Q: What surface of the target does this minibinder cover?

A: The target is an endonuclease/exonuclease/phosphatase domain-containing protein from Strongyloidea. The binder pairs backbone to backbone with two of its strands and covers nearby helices and loops. Both structures and outcomes here are computed predictions about the interface, not measurements.

Q: The target sequence is: MMTICTFNARTLAAKASIEDLMMQARKIRYDVIGLTETRRHRPLSATFDTGEELFLGTCDSRGVGGGGVLVNTNLAMNIDFFEQLTTRIGRLRLRRCGSTPAVTVFIAYAPTSSYDEDEI

The starting binder is: MLIEIDAKGRVLVINGKKVELPESDDEEEFAEELKKAIEEVIGEPVIVLLISPKDEGKFIRFKVDPKLN

Here is the predicted structure of the unmutated complex.
């Protein structure tokens, strides 16, 4: 069994926002966290001292979106690749590990159009 | 792999193939239809994580069995 989370950030463009993400993530159990709303102009790849791997993609020209992924230390060696396909869709590939088959995870930001305001 | 989706989430283009997604207010149905469309093109099972604009600042957790055929 693999524990996968989603997190819709307000932004991951600043170092302080990334540090806040890491502080919150370390308080929960996860194997993979899918991220959106990075709002970054340049991609980021980082390995933390504790072994987590972070990949952040870029927003569009309007400053909207940006996908990413955070992989916990125990799966960091299994990462094949992360690829941002669009500003709203990313893909993570994890290699086969023992009896665990290879896994492809798509991280998608849901469309905001046609939202029903009746419940707000 | 080349993938595009319009802002309303109704038209998906994968490797030049256009797929119209059903009109739905249900994000789980949207995620399932997206999963089906991707699996059709690549020919293998995938996991789709859907992040909602309404869930800003929230961690939402799922358990997944990577061994499912």
């Amino acid at each position: 069994m693999m524990t996968i989370c989603t997190f819709n950030a307000r932004t991951l463009a600043a170092k302080a926002s990334i540090e806040d993400l890491m502080m919150q993530a370390r308080k929960i159990r996860y194997d993979v966290i899918g991220l959106t709303e990075t709002r970054r102009h340049r991609p980021l790849s980082a390995t933390f001292d504790t072994g987590e791997e972070l990949f952040l993609g870029t927003c569009d020209s309007r400053g909207v979106g940006g996908g990413g992924v955070l992989v916990n230390t125990n799966l960091a060696m299994n990462i094949d690749f992360f690829e941002q396909l669009t500003t709203r869709i990313g893909r993570l590939r994890l290699r086969r590990c023992g009896s665990t088959p290879a896994v492809t995870v798509f991280i998608a930001y849901a469309p905001t159009s046609s939202y029903d305001e009746d419940e707000i | 792999m080349l993938i595009e989706i319009d802002a309303k989430g109704r038209v998906l283009v994968i490797n030049g193939k256009k797929v119209e997604l059903p009109e739905s207010d249900d994000e789980e149905e949207f995620a399932e239809e997206l999963k089906k469309a991707i699996e059709e093109v690549i020919g293998e099972p995938v996991i789709v994580l859907l992040i909602s604009p309404k869930d800003e600042g929230k961690f939402i957790r799922f358990k997944v069995d990577p061994k499912l055929n």

The first variant carries the binder swaps A7->L/P66->I. What happens?

A: Both sit in loops: A7 grazes target P111 and T112, while P66 rests against target M2, T100 and P101. Predicted affinity falls. L7 finds no stable partner and I66 loses T100, though either swap could be responsible.

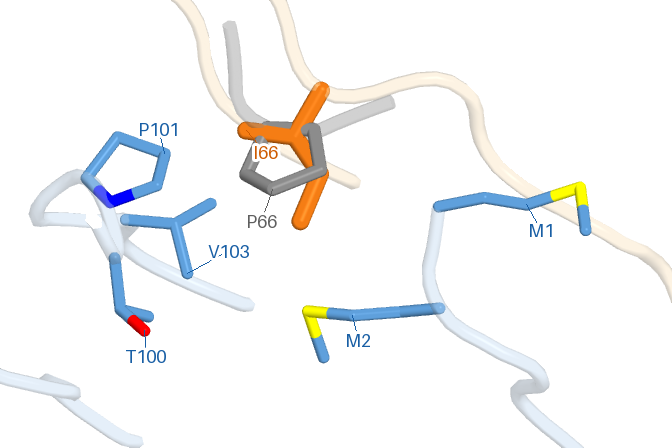
P66->I near target M2, T100 and P101, with the old side chain gray, the new one orange and target residues blue. In every panel, a dashed line is a polar contact in that particular model; some don't hold up in repeat predictions, and the text doesn't count them.

Q: What about I51->T?

A: I51, on binder strand 4, contacts target T6, N8, G34, L35, T36 and I107. The swap brings a predicted gain and enters the parent sequence, the best design so far, on which each variant is built and judged. T51 keeps the backbone pairing and adds a hydrogen bond to T36, so its hydroxyl probably suits this polar patch.

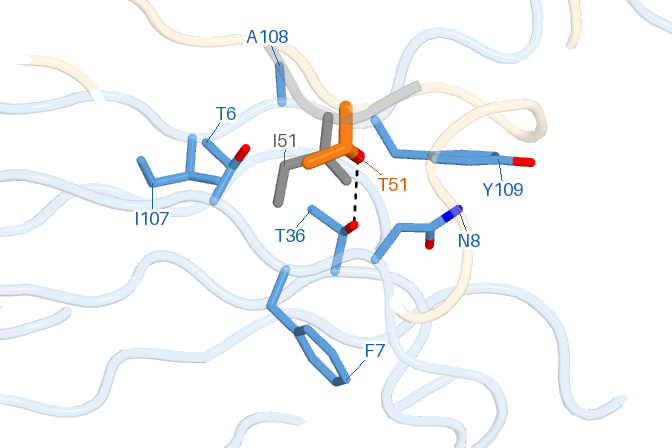
I51->T near target T6, N8 and T36.

Q: And L49->M/R61->H/K67->R?

A: L49, on strand 4, touches target I4, T6 and I107. R61, on strand 5, meets target T3 and C5 and hydrogen-bonds to the backbone of R29. Loop residue K67 touches target P101. The result is a predicted loss. M49 loses I107, H61 keeps only C5, and R67 makes marginal contact; any of these may contribute.

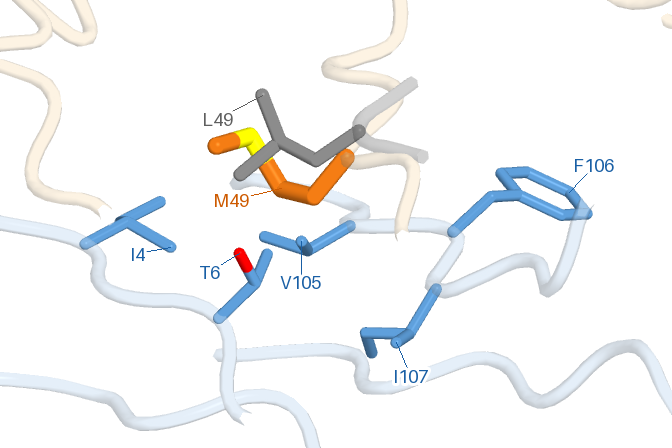
L49->M near target I4, T6 and I107.

Q: How does K58->I/R61->Y/D65->R fare?

A: R61 has those same partners. In the loops, K58 skims target T6, F7 and N8, and D65 touches target M1. Predicted affinity falls sharply. The loop positions keep their contacts while Y61 retains only target C5, making the missing arginine a plausible cause.

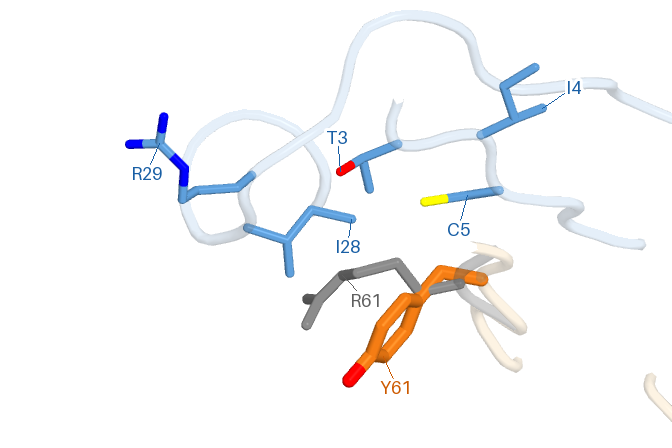
R61->Y near target T3, C5 and R29.

Q: What comes of F30->I/E56->L?

A: F30, on the binder's helix, contacts target A110, and loop residue E56 forms a salt bridge with target R10. Predicted affinity is about level, so the parent sequence stays. I30 only brushes the target. L56 still lies against R10, suggesting the charge pair is dispensable.

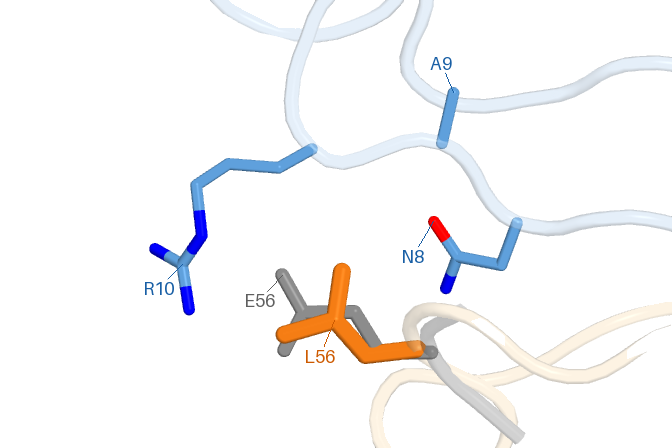
E56->L near target R10.

Q: And I38->M/L49->Y/K63->L?

A: Helix residue I38 touches target F106, L49 meets target I4, T6 and I107, and K63 on strand 5 grazes target M1 and M2. There is a large predicted loss. Yet M38 and Y49 keep those partners, and L63 reaches target T3. The contacts explain little, though tyrosine may be too bulky here.

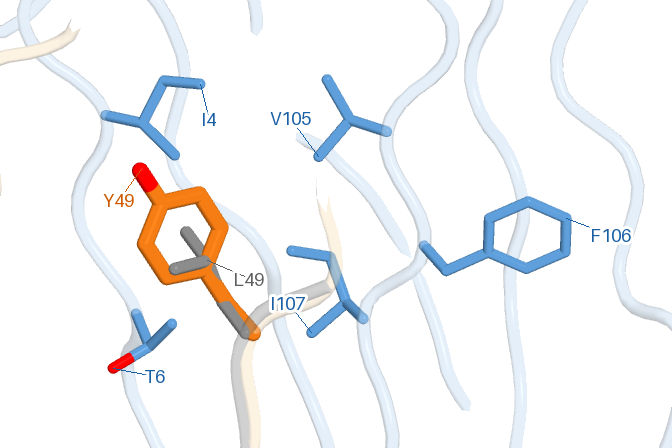
L49->Y near target I4, T6, V105 and I107.

Q: What does E23->Y/T51->I do?

A: Loop residue E23 has no lasting target contact, while T51 hydrogen-bonds to target T36. Predicted affinity falls. Y23 stays unengaged, and I51 touches more residues but lacks that bond, supporting the inference that the hydroxyl matters more than extra packing.

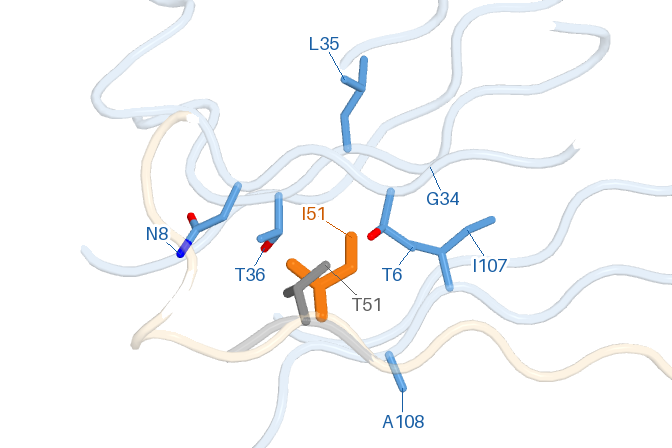
T51->I near target T6, N8 and T36.

Q: What about I3->V/E4->S/F59->I?

A: On strand 1, I3 touches target L85 and E4 has no stable partner. Loop residue F59 nestles among target F7, L21, Q24, I28 and I33. Predicted affinity is essentially unchanged, and the swaps are not kept. V3 retains L85 and I59 covers much the same patch, which apparently tolerates a smaller hydrophobic residue.

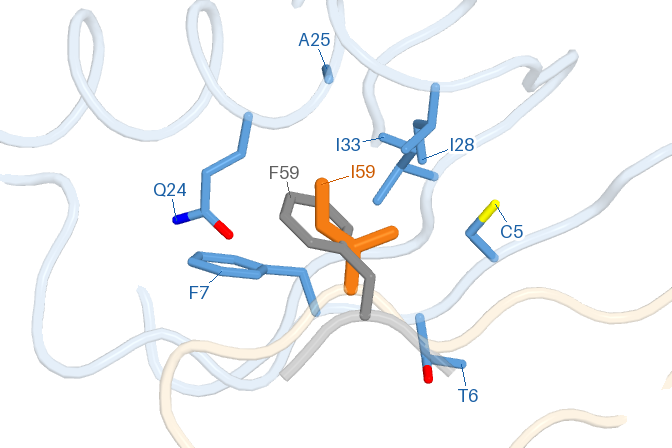
F59->I near target F7, Q24, I28 and I33.

Q: And D26->S/L50->T/K63->E?

A: Loop residue D26 lacks a regular partner, L50 on strand 4 covers target A108 and A110, and K63 skims target M1 and M2. Predicted affinity rises, and all three swaps join the parent sequence. S26 stays free, T50 hydrogen-bonds to the A108 backbone, and E63 to target T3. Either bond could help.

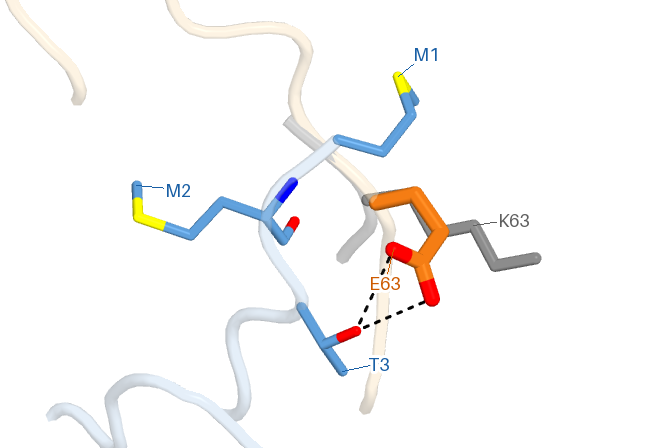
K63->E near target M1, M2 and T3.

Q: How about L12->A/E40->S?

A: Neither L12 on strand 2 nor E40 on the helix consistently touches the target. The variant gives a predicted gain and becomes the parent sequence. The new residues make no lasting contact either, so the cause is unclear. Binder I3, V48 and L49 gain contacts, perhaps through a subtle repositioning.

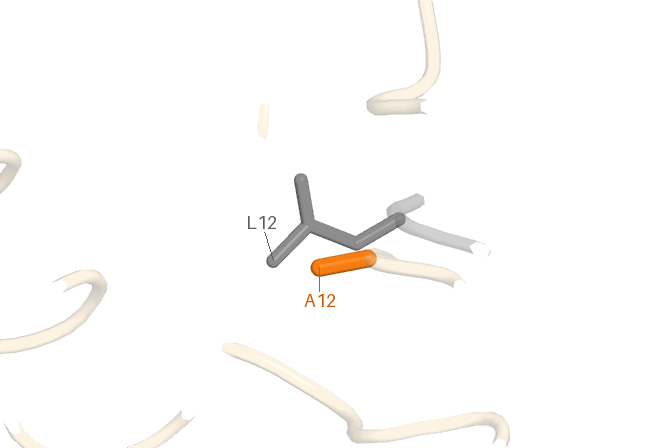
L12->A, with no target residue close enough to draw.

Q: What happens with E27->D/I38->N/R61->M?

A: On the helix, E27 touches target A110 and I38 touches target F106. R61 still meets target T3, C5 and R29, despite R29's like charge. A large predicted loss follows. D27 and N38 scarcely reach their partners, and M61 contacts target C5 and I28 without the hydrogen bond. Both weaker hydrophobic packing and the lost arginine could matter.

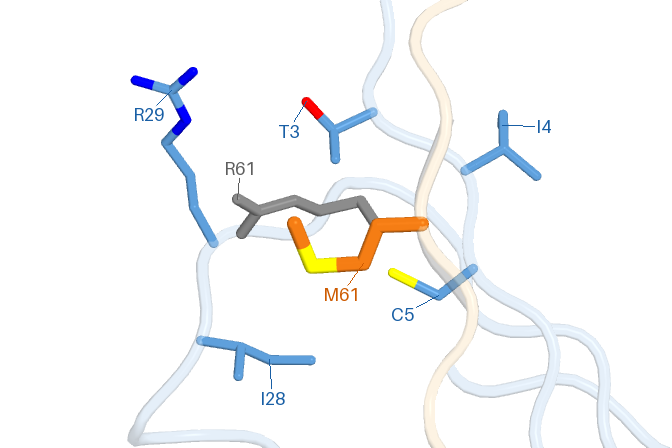
R61->M near target C5, I28 and R29.

Q: And L49->M alone?

A: Here L49 contacts target I4, T6, V105 and I107. Predicted affinity falls. M49 preserves the backbone pairing but loses V105 and I107, so branched leucine probably fills this site better than flexible methionine.

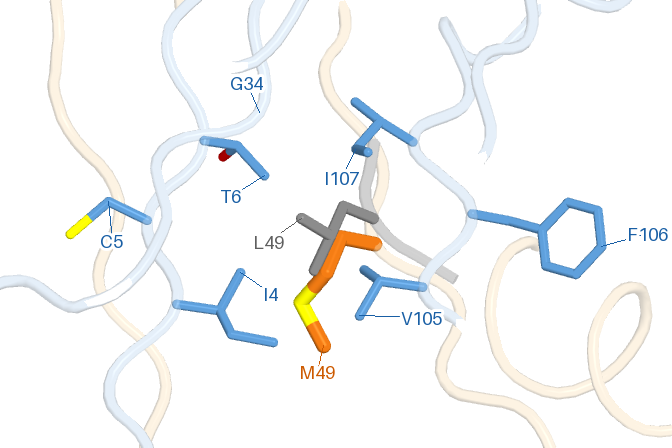
L49->M near target I4, V105 and I107.

Q: What does E23->K/L34->I/T50->L give?

A: E23 is unengaged, helix residue L34 grazes target A108, and T50 bonds to that residue's backbone. Predicted affinity rises, making this the parent sequence. K23 and I34 have no stable partners, while L50 again covers target A108 and A110. Binder T51 regains its backbone bond to A108, and binder F30 shifts to target Y115. Restored packing may help, but no swap is isolated.

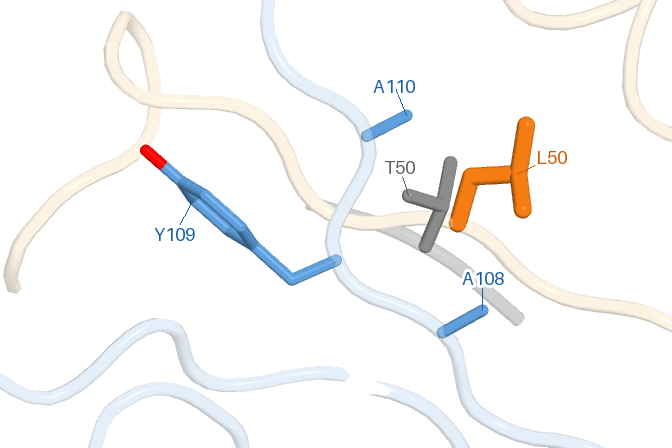
T50->L near target A108 and A110.

Q: How does T51->I/S52->D/P53->E turn out?

A: T51 bonds to target T36. In the following loop, S52 makes a backbone hydrogen bond to target N8, and P53 touches target Y109 and P111. Predicted affinity falls steeply. D52 adds bonds to target T112 and E53 keeps proline's partners, but losing the threonine hydroxyl and proline's rigidity may outweigh that.

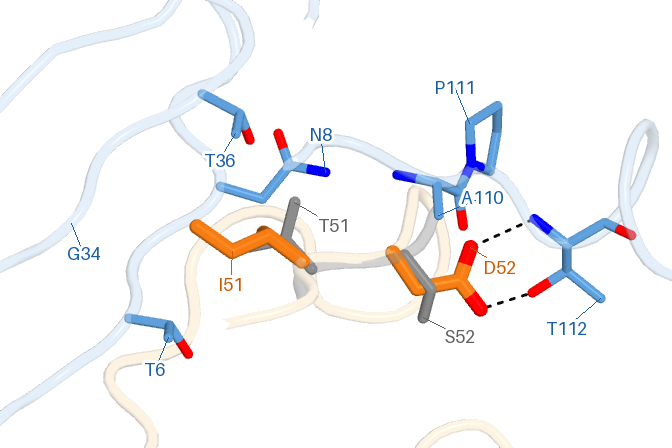
T51->I/S52->D near target N8, T36 and T112.

Q: And F30->M?

A: F30 now leans on target Y115. This swap is a predicted loss. M30 leaves Y115 and merely brushes target T112. The aromatic pairing probably helps in this parent sequence; it is absent from the earlier one, where a variant with isoleucine is neutral.

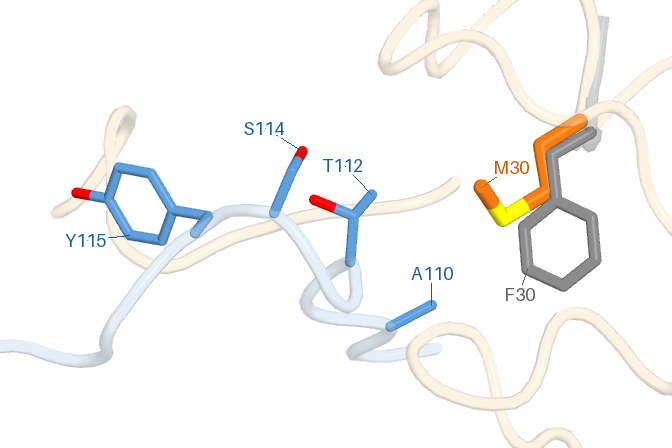
F30->M near target T112 and Y115.

Q: What about L49->H/T51->I/G57->V?

A: L49 contacts target I4, T6 and I107, T51 bonds to target T36, and loop residue G57 pairs with the backbone of target N8. The predicted loss is large. The binder cannot be placed reliably, so new contacts are unknown. Disturbing three backbone-pairing positions together may be too disruptive.

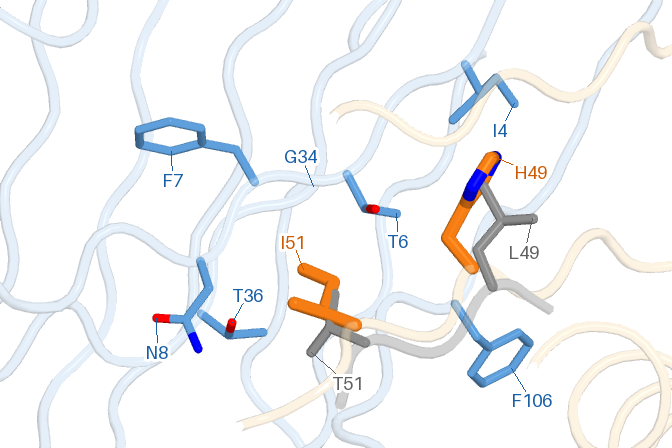
L49->H/T51->I near target I4, T6 and T36.

Q: And K23->P/E56->G?

A: K23 has no regular partner, and E56 forms its salt bridge with target R10. Predicted affinity falls a long way. P23 remains unengaged, while G56 makes only a backbone hydrogen bond to R10. Since the variant with leucine at 56 tolerates losing the bridge, altered loop shape from glycine or proline seems a likelier cause.

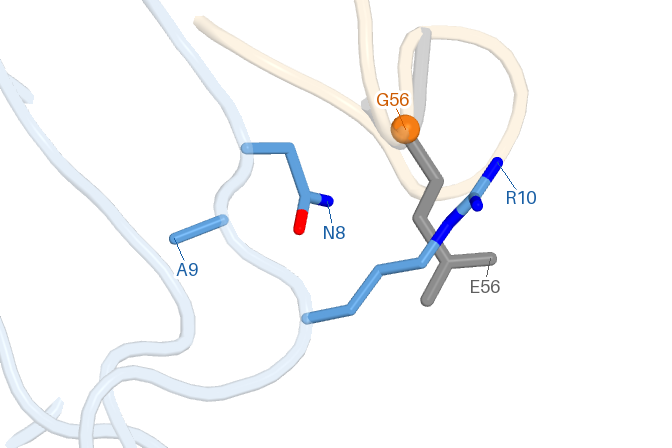
E56->G near target N8, A9 and R10.

Q: Which design is best overall?

A: It carries L12->A/E23->K/D26->S/L34->I/E40->S/I51->T/K63->E, a large predicted gain over the start, with a confidently modelled interface. Its sequence is: MLIEIDAKGRVAVINGKKVELPKSDSEEEFAEEIKKAIESVIGEPVIVLLTSPKDEGKFIRFEVDPKLN

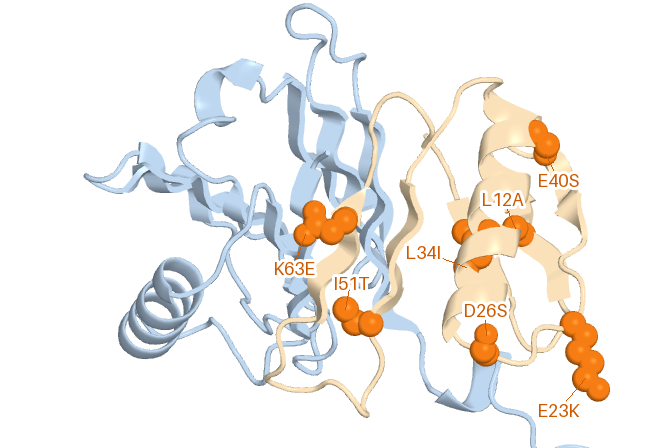
The final complex, with the target pale blue, the binder pale orange and side chains that differ from the start as orange spheres.

Q: What does this target want from a binder?

A: The predictions favor backbone pairing from binder positions 47, 49 and 51 to target T104 through A110, and from 57, 60, 62 and 64 to target M2 through N8. The clearest side-chain preferences are leucine at 49, threonine at 51 beside target T36, and phenylalanine at 30 when it reaches target Y115.

Combined swaps suggest, less firmly, arginine at binder position 61, glutamate at 63, and hydrophobic residues at 38, 50 and 59. The predictions disfavor replacing binder L49 or R61, removing the hydroxyl at 51, or combining proline at 23 with glycine at 56. Matching the local chemistry appears to count for more than touching more of the target.